The target is a pleckstrin homology (PH) domain-containing protein from Kutzneria. Its site spans several strands and neighboring loops, combining hydrophobic side chains with positively charged ones.

Target sequence: MRGIHERLLTETLVPELAPGERLELLGQASVSTTSMREQIGIAVATAVLTGGMMAGTVAPSTIYLALTDHRLLLVQPGVTLRRSKVIASIPRRLIMLSGLKRGPLKVRFKLAVDGEPLVINVAFIFAKADGMRFAEALAG

Starting design, a three-helix minibinder of 64 residues: MTALERYAERVSKLYQQLPDGEGEDLMFRASDIEDDDDATDDEKVERLPVVYREAARRLREAAQ

The two are predicted to dock like this:
């Protein structure tokens, strides 16, 4: 994540945070979702990226990820960083990381959400250090 | 470190110098190269220079 992007994205996210909630990591990743059902349950605010409420895999898109001490935020980039929108909020305790692979160009892994028929496929392309930071934080 | 890993690091370092919000197409192109299970590491190394050269071209243009 480039420094000016990090500052502006942080400013956009502060109003979404609860009192005392701390932002731990910011990153940008290619994300797709695989849903085993057409509807997402109550435990996840929304895990379906634009265009898909159906079972199956939604095509990858580049989004921002924000990890706090309580949850993972999926943030849809806007035309400017200030117009970016949180499109999913996933309690950190419900996230189960699997399939970590460190390739020559990218780091990728899968996130399952306990109680939801949903897998989030994440790839940090040209950003392997950020990918490892997210993977380590979400695994532990 | 393999030759593929060394060249991938060079491409990544160059990509990171592009202006903010630029080069998403190069990122996905490189990802597709890595994901090609029918290609050998040598074939992937032969394909990465295209991504490198385009990133370098964009950087030269941005500096003008």
């Amino acid at each position: 994540m480039r420094g000016i992007h990090e500052r502006l994205l942080t400013e956009t996210l502060v109003p979404e945070l609860a009192p005392g909630e701390r932002l731990e990591l910011l990153g940008q990743a290619s994300v797709s979702t695989t849903s085993m059902r057409e509807q997402i349950g109550i435990a996840v605010a929304t895990a379906v990226l634009t265009g898909g409420m159906m079972a199956g895999t939604v095509a990858p898109s580049t989004i921002y990820l924000a990890l706090t001490d309580h949850r993972l935020l999926l943030v849809q980039p806007g035309v400017t960083l200030r117009r970016s929108k949180v499109i999913a909020s996933i309690p950190r305790r419900l996230i189960m990381l699997s399939g970590l692979k460190r390739g020559p160009l990218k780091v990728r892994f899968k996130l399952a959400v306990d109680g939801e028929p949903l897998v989030i496929n994440v790839a940090f392309i040209f950003a392997k250090a950020d990918g490892m930071r997210f993977a380590e934080a979400l695994a532990g | 470190m393999t030759a593929l890993e060394r060249y991938a690091e060079r491409v990544s370092k160059l990509y990171q110098q592009l202006p903010d919000g630029e080069g998403e197409d190069l990122m996905f192109r490189a990802s597709d190269i890595e994901d090609d299970d029918d290609a050998t590491d040598d074939e992937k190394v032969e394909r990465l220079p295209v991504v490198y050269r385009e990133a370098a071209r964009r950087l030269r243009e941005a500096a003008q």

On the target, P104, L105, I125 and F126 offer nonpolar surface, K106 and R108 supply charge, and R2, H5 and T62 provide polar partners. All structures and outcomes here come from computation, not laboratory measurement.

Would A to G at position 8, where the binder's alanine rests against target P104 and L105, be predicted to bind less well than the starting design? No, it is predicted to bind better, and becomes the current lead. G8 only grazes target L105 and F126. Losing the methyl may let the first helix settle more comfortably, though the contacts do not establish this.

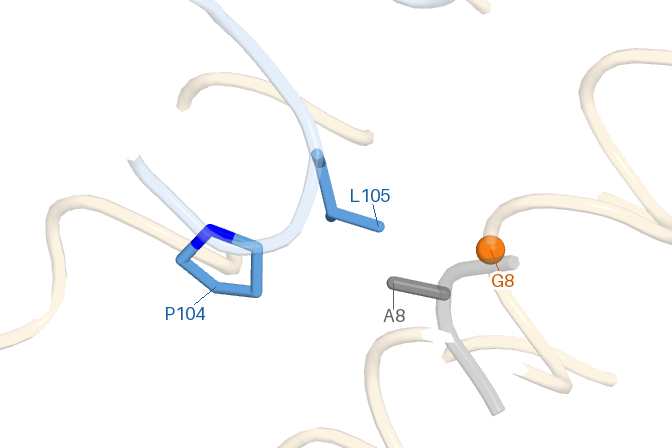
A to G at position 8 near target P104 and L105, with the old side chain gray, the new residue orange and target residues blue. Here and below, any dashes link polar atoms that lie close in one sampled model; only those that persist from model to model count as bonds in the text.

Binder D35 forms salt bridges with target K106 and R108. Is D to E at position 35 likely to strengthen binding? No, predicted binding weakens. E35 keeps both bridges and packs against K106, while binder D20 loses its hydrogen bond to target H5. The longer side chain may nudge the binder out of position.

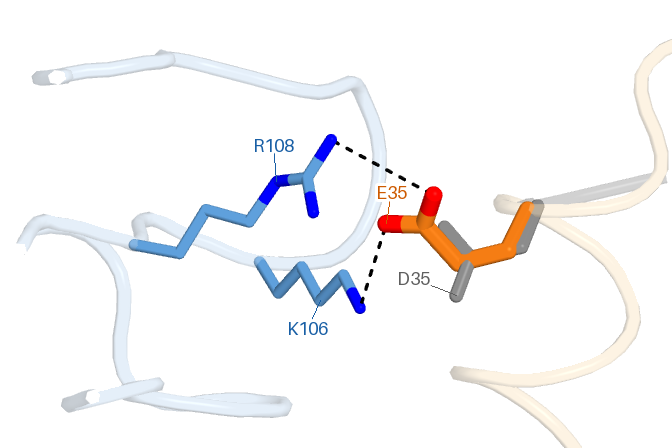
D to E at position 35, with target K106 and R108.

Binder D20 hydrogen-bonds to target H5, while binder E34 lies along target residues 103–106, bonding to the backbone of L105 and K106. How does binding shift, if at all, with D to N at position 20 and E to Q at position 34? Predicted binding falls sharply, and the variant cannot be placed reliably. Either lost negative charge could be responsible.

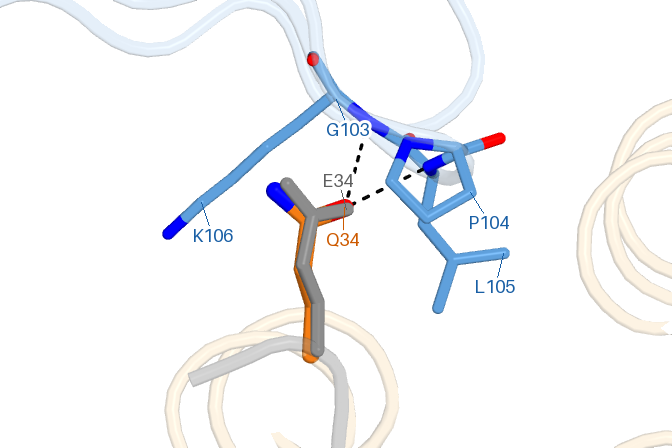
E to Q at position 34, with target G103, P104, L105 and K106.

Binder Q17 and L26 just brush target R2 and F126, respectively. Would Q to E at position 17 with L to R at position 26 be expected to bind less well than the current lead? Yes, the prediction is much worse. Both new residues remain peripheral, but binder Q16 trades its hydrogen bond to target F126 for packing on R2, and binder L48 leaves target L105. The harm appears indirect and cannot be assigned to either mutation.

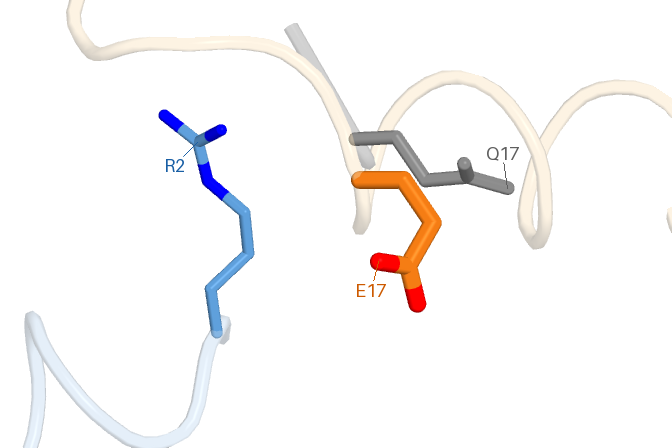
Q to E at position 17, with target R2.

Is S to T at position 31, where the serine hydrogen-bonds to target K106 and touches I125, likely to strengthen binding? No, modelled binding is far weaker. No dependable arrangement emerges, perhaps because this spot has no room for an added methyl.

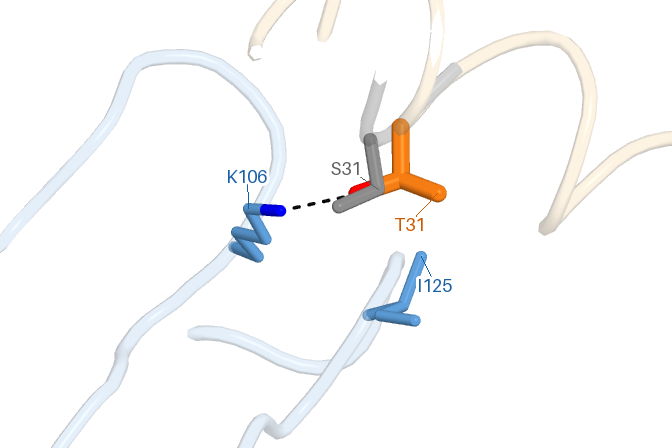
S to T at position 31, with target K106 and I125.

Binder E34 holds the target's backbone at L105 and K106, and binder D35 pairs with target K106 and R108. What happens with E to A at position 34 and D to Y at position 35? Computed binding drops steeply, leaving the binder's placement uncertain. Removing both carboxylates probably undoes this polar anchor, though their shares cannot be separated.

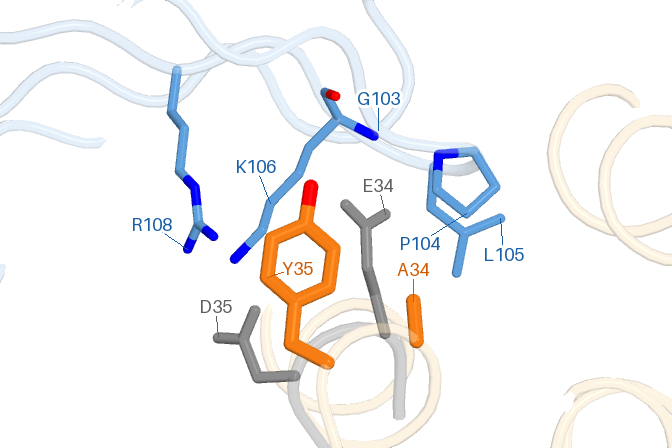
E to A at position 34 and D to Y at position 35, overlaid on the earlier pose beside target residues 103–106 and R108.

Would V to P at position 11, replacing a valine that leans on target F126, lower predicted binding? Yes, greatly. The complex has no trustworthy geometry, plausibly because proline, lacking a backbone amide hydrogen, disrupts the first helix.

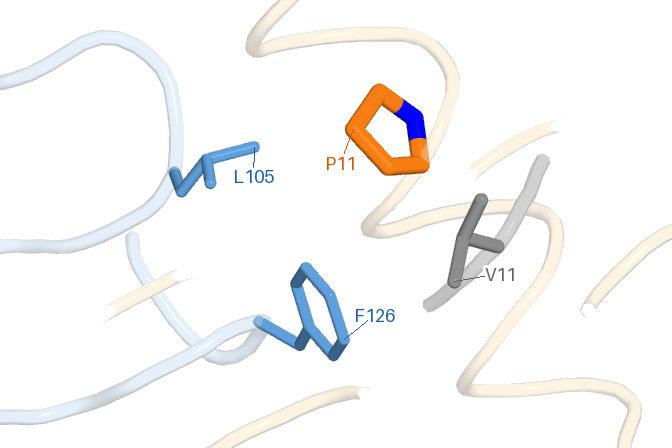
V to P at position 11, with target L105 and F126.

Binder V11 and A30 both contact target F126. Is V to L at position 11 with A to Y at position 30 likely to tighten binding? No, it is predicted to be much weaker, with no clear docking position. One or both larger side chains may crowd the space that receives F126.

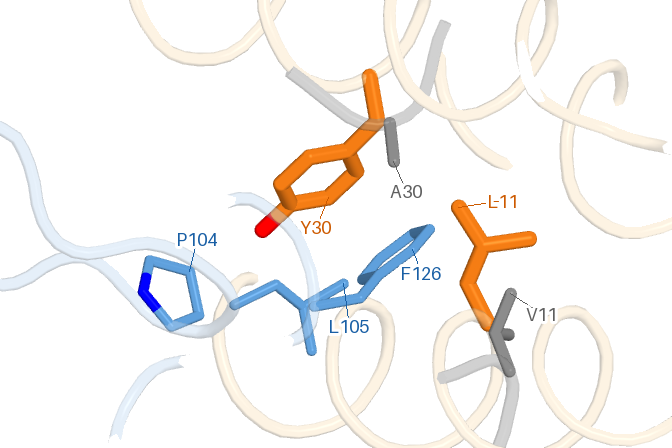
V to L at position 11 and A to Y at position 30, with target P104, L105 and F126.

How does binding respond to D to N at position 35, replacing the partner of target K106 and R108? It shifts downward in the prediction. N35 hydrogen-bonds to K106 but forms neither salt bridge, and binder M27 gains contact with target T62. Since the shape hardly changes, charge seems to matter.

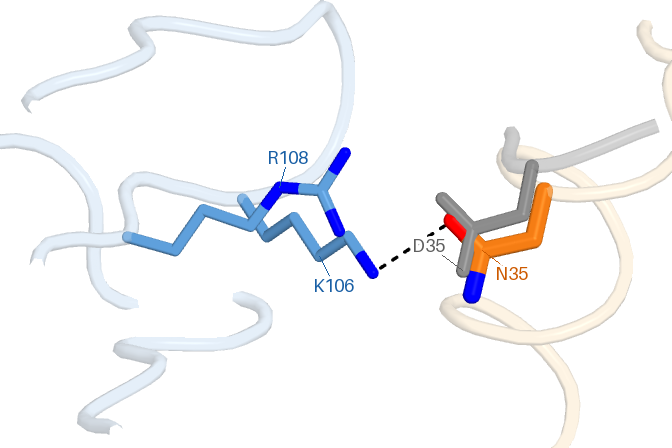
D to N at position 35, with target K106 and R108.

Would E to D at position 5, where the glutamate lies against target P104, be expected to bind less well? Yes, modelled binding declines. The shorter D5 scarcely reaches P104, which may account for the loss in this setting.

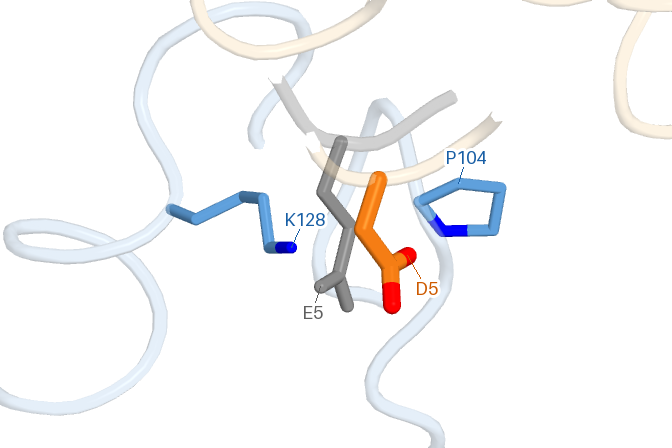
E to D at position 5, with target P104 and K128.

Binder loop residue D20 touches and hydrogen-bonds to target H5. Is D to E at position 20 likely to strengthen binding? No, it is predicted to be about neutral and is not kept. E20 still touches H5 but exchanges that hydrogen bond for one to target Y64 and a salt bridge with target R2. The gains and losses may cancel.

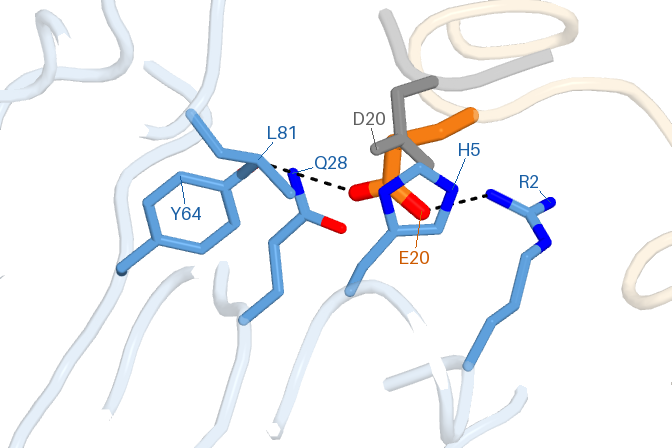
D to E at position 20, with target R2, H5, Q28, Y64 and L81.

Which way, if any, does binding move with D to A at position 35, removing the acid that bridges target K106 and R108? Predicted binding plunges, and no reliable complex results. Alanine cannot offer even asparagine's hydrogen bond, which may explain the larger loss.

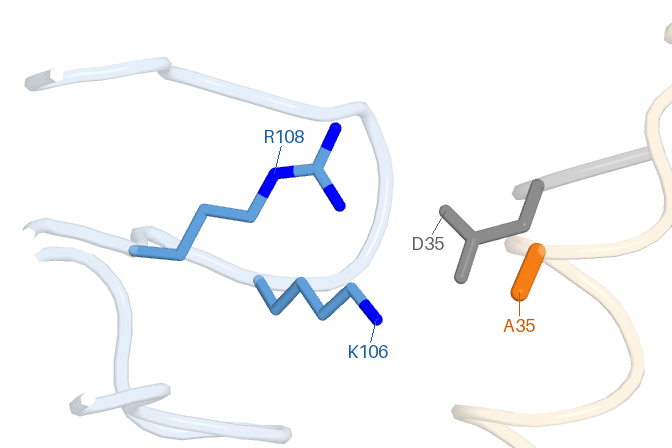
D to A at position 35, with target K106 and R108.

Would M to R at position 27, where the methionine covers target I125 and F126, reduce predicted binding? No, the prediction improves, and this variant, retaining G8, becomes the current lead. R27 keeps both contacts and adds a hydrogen bond to target T62, although binder F28 loses touch with target S30. Arginine's hydrocarbon stem apparently stands in for methionine while its tip reaches a polar partner.

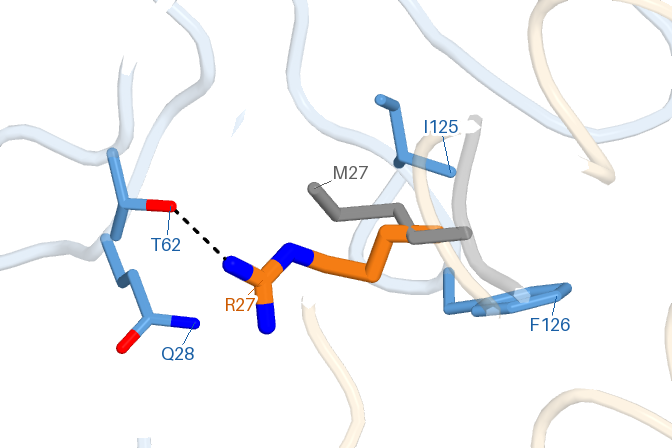
M to R at position 27, with target Q28, T62, I125 and F126.

Binder S12 touches target F126 and hydrogen-bonds to its backbone, while binder L26 hardly meets it. Is S to V at position 12 with L to W at position 26 likely to improve binding? No, computed binding is far weaker. Both new residues contact F126, but the serine's bond disappears, as do those from binder Q16 to F126 and from binder E24 and R27 to target T62. Added bulk may displace the helices, though neither mutation is tested alone.

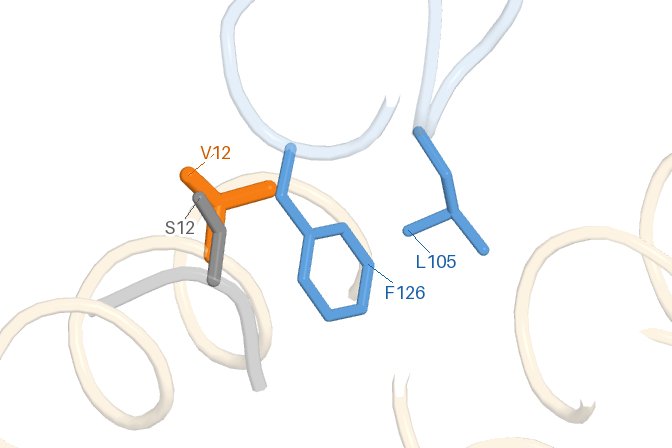
S to V at position 12, with target L105 and F126.

How does V to I at position 11, where the valine sits against target F126, affect binding? Predicted binding decreases. I11 still meets F126, so the contacts leave this unexplained, though a tight fit is plausible.

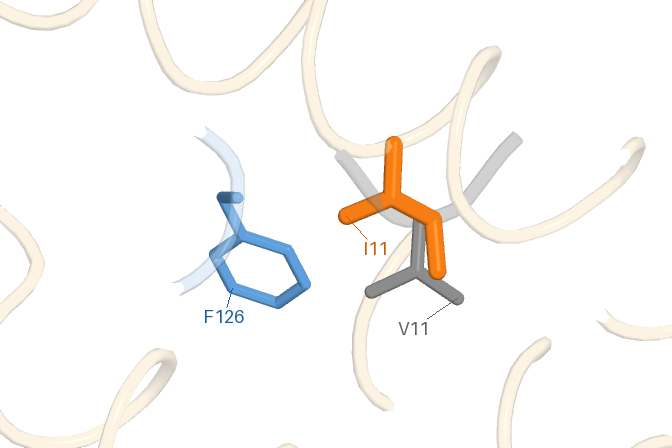
V to I at position 11, with target F126.

Binder L48 reaches target L105 from the third helix. Would L to R at position 48 be expected to bind less well? Yes, far less well in the prediction, with no settled binding geometry. A charge in this nonpolar spot may upset the interface or the binder's own fold.

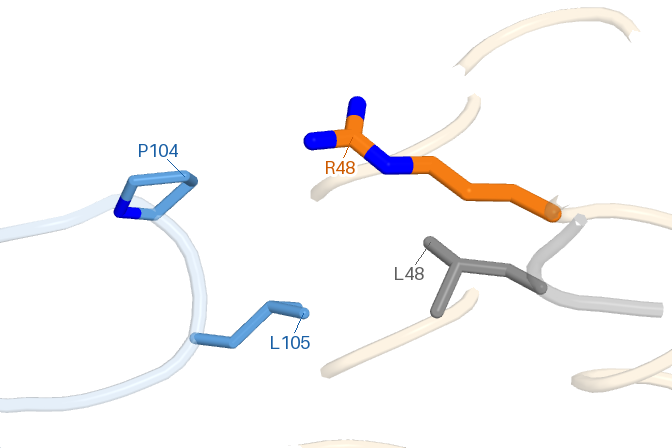
L to R at position 48, overlaid on the earlier pose beside target P104 and L105.

Binder E5 contacts target P104, and binder S12 touches target F126 and bonds to its backbone. Is E to D at position 5 with S to I at position 12 likely to strengthen binding? Yes, predicted binding rises, making this the current lead. D5 only skims P104, I12 packs against F126 without the hydrogen bond, and binder F28 regains target S30. Because D5 alone hurt an earlier lead, isoleucine's larger nonpolar surface is a plausible cause, but no variant isolates it.

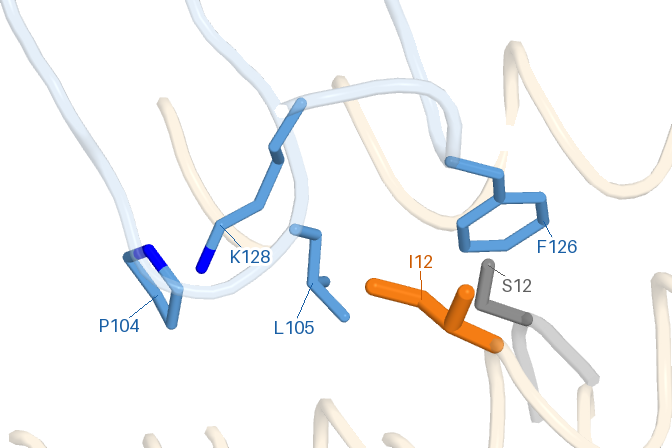
S to I at position 12, with target P104, L105, F126 and K128.

This last variant is the best overall. It carries D5, G8, I12 and R27, has a confidently modelled interface, and is predicted to bind far better than the starting design.

Final sequence: MTALDRYGERVIKLYQQLPDGEGEDLRFRASDIEDDDDATDDEKVERLPVVYREAARRLREAAQ

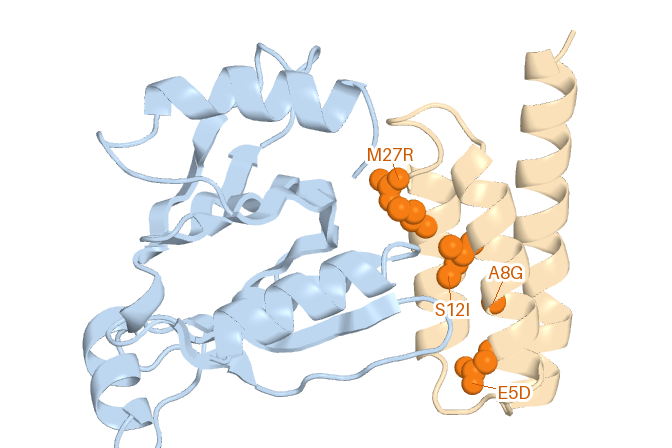
The final complex, with the target pale blue, the binder pale orange and side chains that differ from the start as orange spheres.

The predictions favor a binder that surrounds target F126 with closely fitted side chains: V11, I12, Y15, A30 and the stem of R27. Binder L4 and L48 cover target P104 and L105, with glycine preferred over alanine nearby at position 8, and binder F28 lies over target I125. Along the second helix, the favored polar groups are E24 and R27 for target T62, a small serine at 31 for target K106, glutamate at 34 for the target's backbone at L105 and K106, and aspartate specifically at 35 for target K106 and R108.

The predictions argue against lengthening or neutralizing binder D35, branching at 31, proline or isoleucine at 11, and arginine at 48. Large residues at 26 and 30 and loss of the charge at 34 also look risky, although that evidence comes only from paired mutations.